Designing a helical minibinder against a Nitrospira MPN domain

The site on this MPN domain-containing protein from Nitrospira mixes greasy side chains with acids and lysines, spread over helices and loops. A binder has to cover the nonpolar surface without stranding charges or polar backbone away from water. All structures and outcomes here are computed, with each effect judged by comparing predicted interfaces, and nothing is measured.

Target sequence: MADLVIPKSIREDIIAHAKELTPYECCGLLAGNNGVVSHLYRIKNIVAMEGAQNLSSFDSAKAAHLERLSPEERAEIAFVMDMQDFSSAKKDMRNNGLDLQVVYHSHPHDPARPSITDIKIATDYEEIWPKINLPLPAYLIVSLMNTEPDTKTYWIKSGHVTPADILIR

Starting minibinder: MDRPFASGRTPEEEAEIYAEIFGLSPEKKRELLEKMRRVYEFVRELWEKAKASGDPRLMRAVRFLAAMLAIRAALEVLRR

Folding the sequences together gives this model.
């Protein structure tokens, strides 16, 4: 039995979203019930691909503070969801009796596999989802590295990555 | 006007969004607002410099920093 059922049209919409945002990563949410996805929410990604590199050109005292972030903290900034978009999606899910099923993001230039950064983020958020009354999501990565887009979905729990069993319908 | 949080939000608006998402108690919401004001004051000078430069990459970088610090502040309050 598949872990998740994703409509073909939603998979196509995820790919379209990823293509629109290249070379930046896109992100979003898939919602539904009991593993059956029915809704897609595009979430603005607050990412500046050259941002961290450019910050040191400012006031050196303030730049030094910014630069003291650990490699792990800097890695968390690969994509940052707009919290207003997230809040709106969460309200819409509640109003429609939906549960979060999938968090997705794109890799414009990398394979559809979780990076070390992706695993770290998923691990940091593992305790957060139940605190905000959402189930642990699966993580879908769409890669545009090759001509044919590739989508892969994973469970990430306590740093362990396993493929999610997906049915596209 | 034009501010370093996403969509030009005030620190009050930013705190309200996170407080709603996380279901924060009034005490934690007040704490988050204080932290959000500190984030705003920290990045405001960088934001004005970035705007004055006319370089959209620097403006995006400051907005990204502001967003990252806002999330960090919210998680610190939630995890406490």

Mutations are always in the binder. Each mutant is made from, and compared with, the best design so far, called the incumbent.

I21W changes a residue in the binder's first helix that nestles among target M83, F86, S87 and I132. The mutation is predicted to destabilize the complex severely. The mutant cannot be placed reliably, probably because an indole is too bulky for this mostly nonpolar spot, and I21 stays.

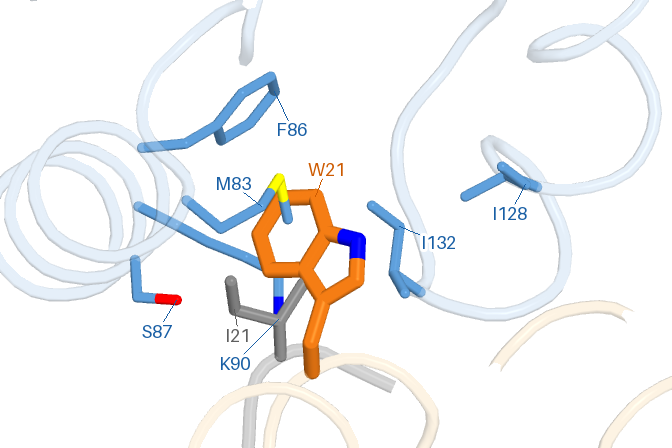
I21W beside target M83, F86, S87, K90, I128 and I132, with the old side chain gray, the new one orange and target residues blue. Throughout, dashed lines are the polar contacts of just the one model drawn; only those that persist from model to model count as bonds in the text.

I17N, F64N, I71N and L75F come together. Binder I17 rests on target M83 and Q84. In the third helix, F64 covers target V47, I77 and V80, I71 grazes V80 and Y125, and L75 meets I128. The calculation disfavors the set, and no dependable pose emerges. Swapping nonpolar side chains for amides plausibly removes greasy contact, though no single mutation can be blamed.

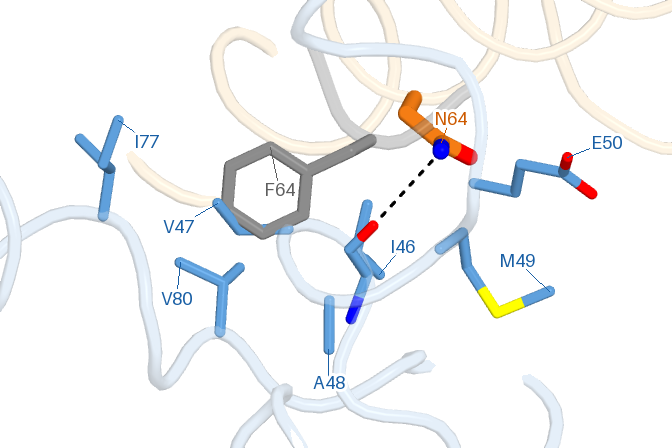
F64N with target I46, V47, A48, M49, E50, I77 and V80.

R9N replaces a binder loop arginine that forms a salt bridge with target D82. The modelled interaction gets weaker. Short and neutral, the asparagine finds no lasting partner, which suggests the ion pair is useful.

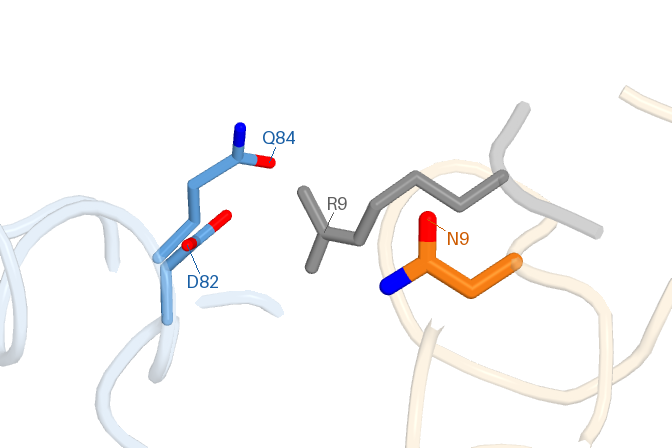
R9N near target D82 and Q84.

R57Y alters a third-helix residue with no stable hold on the target. The modelled interface improves, and this mutant becomes the incumbent. The binder repositions, laying the ring against target L66, L69, R74 and I77, while binder R60 gains a hydrogen bond to the backbone of target V47. The tyrosine seems to recruit nonpolar surface that arginine left unused.

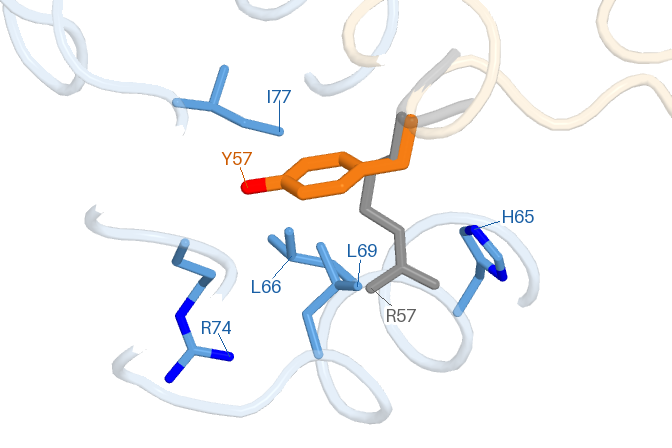
R57Y among target H65, L66, L69, R74 and I77, with the old binder laid onto the new pose.

F64R replaces a ring that now leans on target V80. It is predicted to strengthen binding and is carried forward. Arginine keeps the V80 contact and adds hydrogen bonds to the backbone of target E76 and I77, so exposed carbonyls there apparently reward a donor. Binder Y57 also reaches target H65, and binder R60 hydrogen-bonds to target Y24.

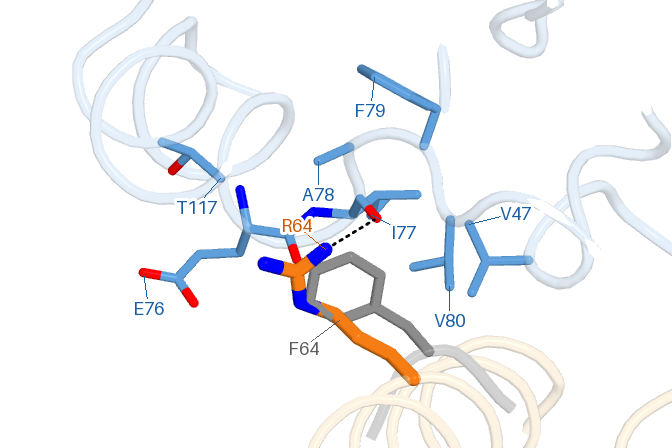
F64R with target V47, E76, I77, A78, F79, V80 and T117.

The next mutant combines P4T, A6V, M59R and R64Q. Binder P4 and M59 have no regular partners, A6 touches target I46, and R64 holds the target backbone just described. The calculation favors the combination, which takes over as incumbent. Binder Q64 hydrogen-bonds to the backbone of target E76 and A78, and R59 pairs with target E50, albeit near the positive K62. Binder T4 stays unengaged, V6 only brushes target I46, and Y57 leaves target L66. The new polar contacts may account for the gain, but their shares cannot be separated.

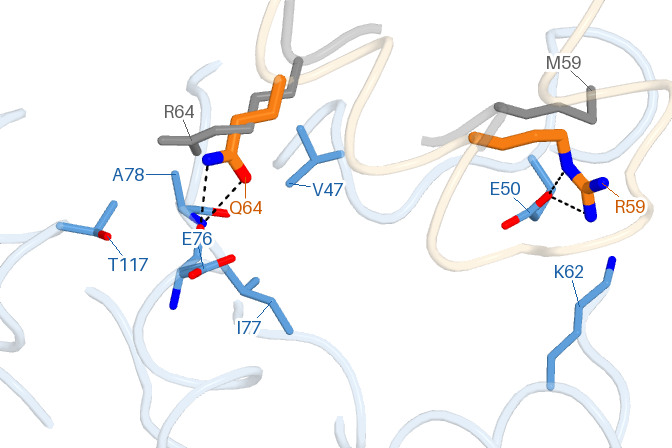
R64Q and M59R with target V47, E50, K62, E76, I77, A78 and T117.

Q64R and M68R replace that backbone-bonded glutamine and a methionine without a consistent contact. The pair is predicted to weaken binding and is dropped. Both arginines form salt bridges, R64 with target E76 and R68 with target D124, but the hydrogen bond to target A78 disappears. Extra ion pairs may not repay that loss and the cost of shedding water.

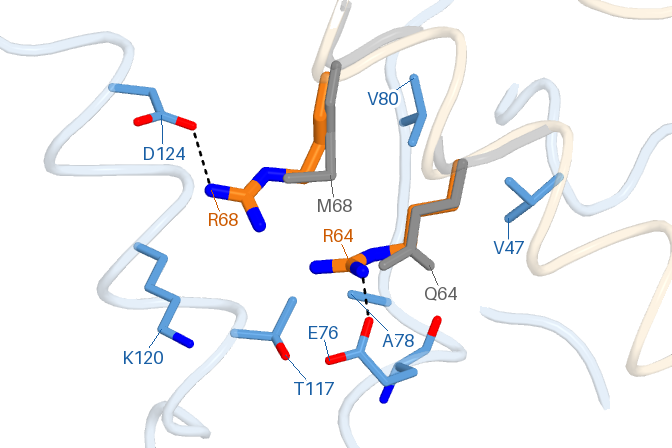
Q64R and M68R with target V47, E76, A78, V80, T117, K120 and D124.

E20Y removes a first-helix glutamate that lies against target K91 and pairs with its charge. The modelled interface deteriorates sharply, so the incumbent stands. Tyrosine merely skims target S87 and K91, and binder L75 loses touch with target E127. The lost salt bridge may contribute, as may the awkward fit of a rigid ring.

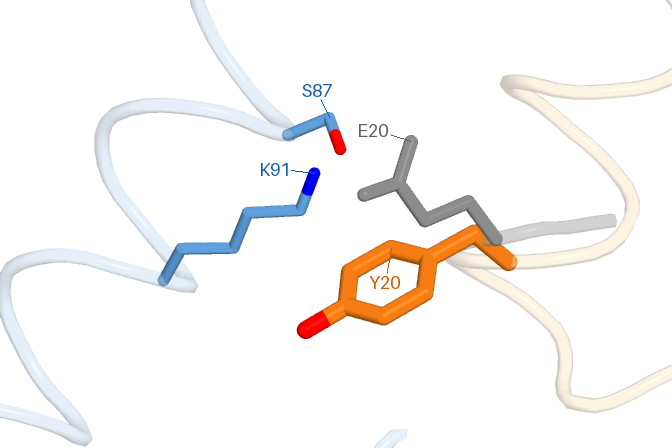
E20Y beside target S87 and K91.

G8Y, I21L, Y57N and R79D are tried as a group. Binder G8 grazes target M49, I21 fills its spot by target M83 and F86, Y57 covers target L69 and I77, and R79 pairs with target E127. The group is predicted to destabilize the complex. In a shifted pose, Y8 engages target M49 and the E50 backbone, and D79 pairs with target K131. However, L21 gives up target M83 and S87 while reaching K90, N57 makes only glancing contact, and binder Q64 loses its backbone bonds. These losses probably outweigh the additions.

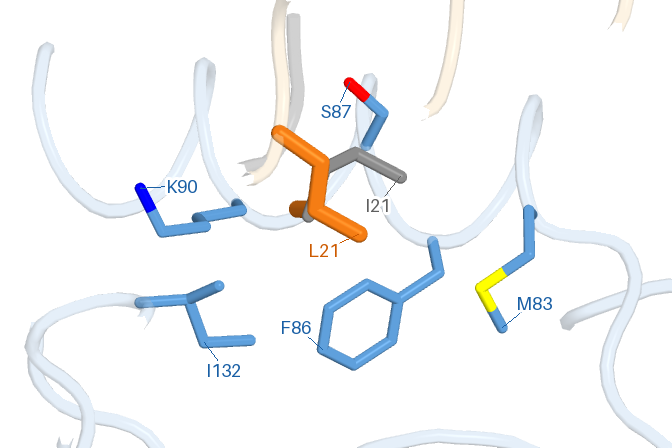
I21L with target M83, F86, S87, K90 and I132.

I17F puts a ring in place of the isoleucine lying on target M83 and Q84. The modelled interaction gets much weaker, with no trustworthy placement of the binder. Nonpolar character alone appears insufficient here, and shape probably matters too.

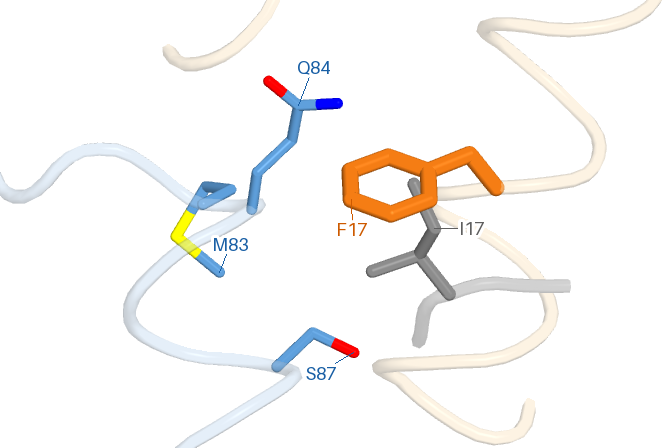
I17F next to target M83, Q84 and S87.

Y57Q replaces the ring resting on target L69 and I77. The calculation strongly disfavors it. Glutamine hardly reaches target R74, A75 and I77, the binder moves, and its Q64 loses the bond to the target E76 backbone. This supports the idea that a broad ring at position 57 steadies the pose.

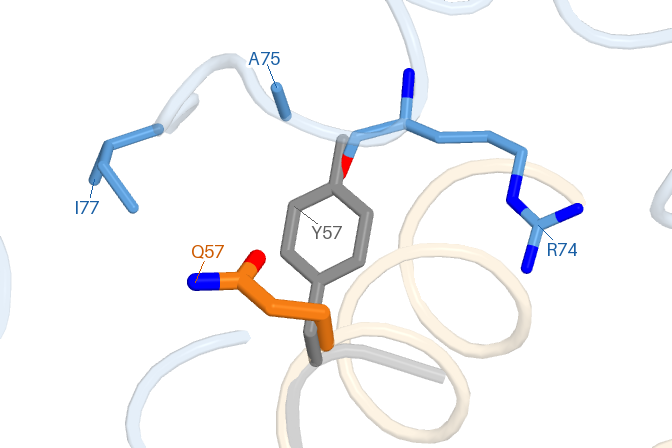
Y57Q near target R74, A75 and I77, with the old binder laid onto the new pose.

E20G and R63F remove the partner of target K91 and an arginine that lightly touches target I46, V47, M49 and E50. Together they are predicted to weaken binding. Binder F63 settles onto target I46, V47 and E50, but G20 holds nothing, and binder Q64 loses its side-on contact with target A78. Glycine may also loosen the helix, though either mutation could be responsible.

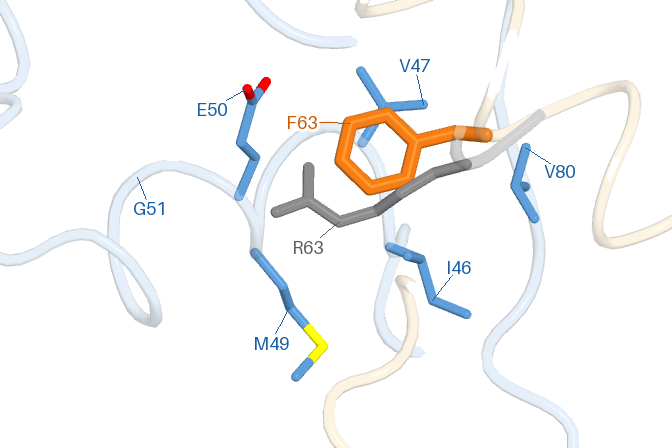
R63F with target I46, V47, M49, E50, G51 and V80.

Q64E turns the amide bonded to the backbone of target E76 and A78 into a carboxylate. The modelled interface deteriorates markedly. Those bonds vanish, leaving contact with target V80. Glutamate is about the same size as glutamine but cannot donate to carbonyls, which is the likely reason.

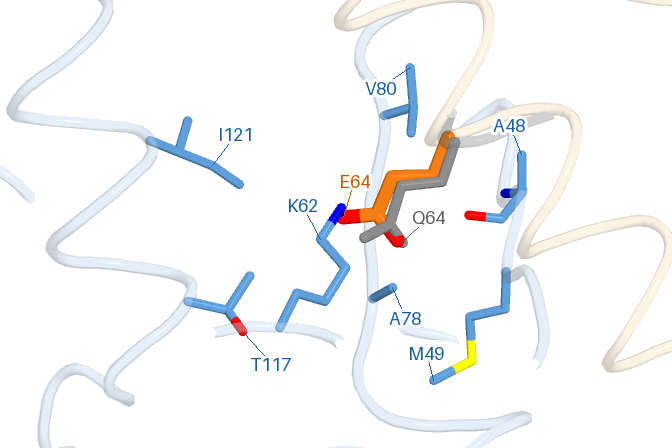
Q64E with target A48, M49, K62, A78, V80, T117 and I121, with the old binder laid onto the new pose.

P56D, R60Q, R72K and L75Y all fall in the third helix. Binder P56 touches target H65, R60 lies on target Y24, L66 and I77, R72 pairs with target D124, and L75 meets target E127 and I128. The mutant is predicted to destabilize the complex greatly. Binder D56 pairs with target K62 but sits near the like-charged E50, Q60 touches just target V47, and K72 is unpaired. Although Y75 hydrogen-bonds to target E127, binder R79 loses its salt bridge there. The damage is plausibly cumulative.

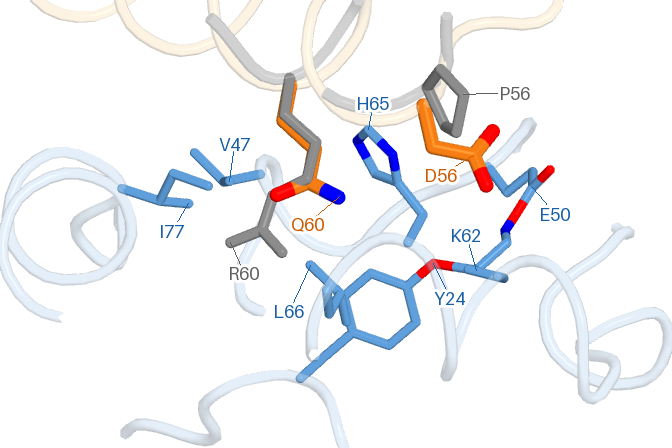
R60Q and P56D with target Y24, V47, E50, K62, H65, L66 and I77.

E20M and V39I change the glutamate paired with target K91 and a second-helix valine with no lasting target contact. The modelled interaction gets stronger, making this the incumbent. Binder M20 only brushes target S87, and I39 remains unengaged, so their own contacts do not explain the gain. Elsewhere, binder P56, Y57 and I71 gain contact with target L66, E76 and I128, respectively, hinting at a subtle resettling. The K91 salt bridge is evidently dispensable in this combination.

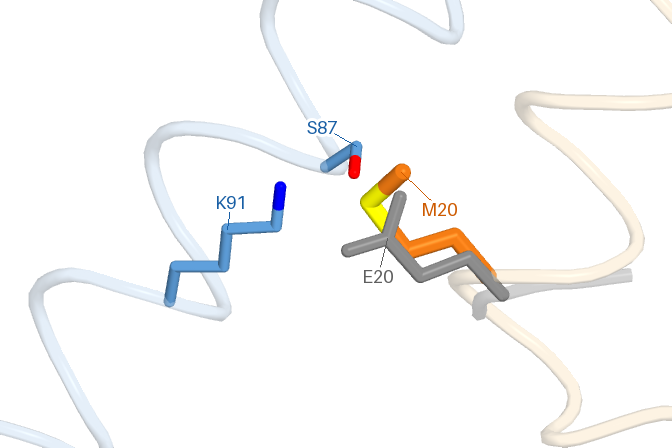
E20M beside target S87 and K91.

F22E and P56W replace a ring lying on target I128 and I132 and a proline fitted against target L66, E67 and L69. The calculation heavily disfavors the pair and yields no reliable pose. A charge on a greasy patch or excess bulk at the start of the helix could each be the cause.

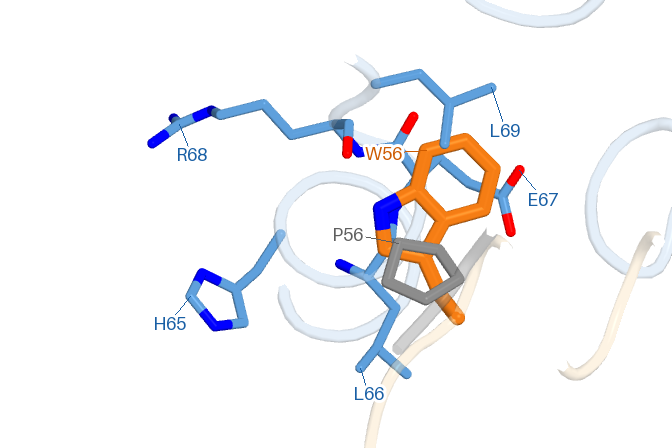
P56W near target H65, L66, E67, R68 and L69, with the variant laid onto the earlier design's pose.

The best design overall carries P4T, A6V, E20M, V39I, R57Y, M59R and F64Q. Its interface is confidently modelled, and it is predicted to bind far more strongly than the starting design.

Final minibinder: MDRTFVSGRTPEEEAEIYAMIFGLSPEKKRELLEKMRRIYEFVRELWEKAKASGDPYLRRAVRQLAAMLAIRAALEVLRR

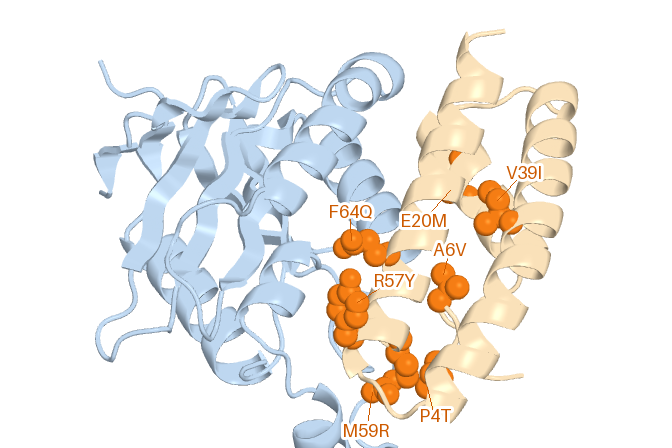
The whole final complex, with the target pale blue, the binder pale orange and side chains that differ from the start as orange spheres.

The predictions favor compact nonpolar side chains at binder positions 17 and 21, against the target helix bearing M83, F86 and S87. They favor tyrosine at 57, near target I77, and a hydrogen-bond donor such as glutamine at 64, facing the backbone of target E76 and A78. Binder F22, I71 and L75 cover target I128, although their roles are tested only in groups.

Arginine suits the target's acids. The clearest case is binder R9 with target D82, and the final model also pairs binder R59, R60, R63, R72 and R79 with carboxylates. The calculations argue against large rings at 17, 20 and 21, an amide at 57, an acid at 64, and added salt bridges that come at the expense of existing backbone hydrogen bonds.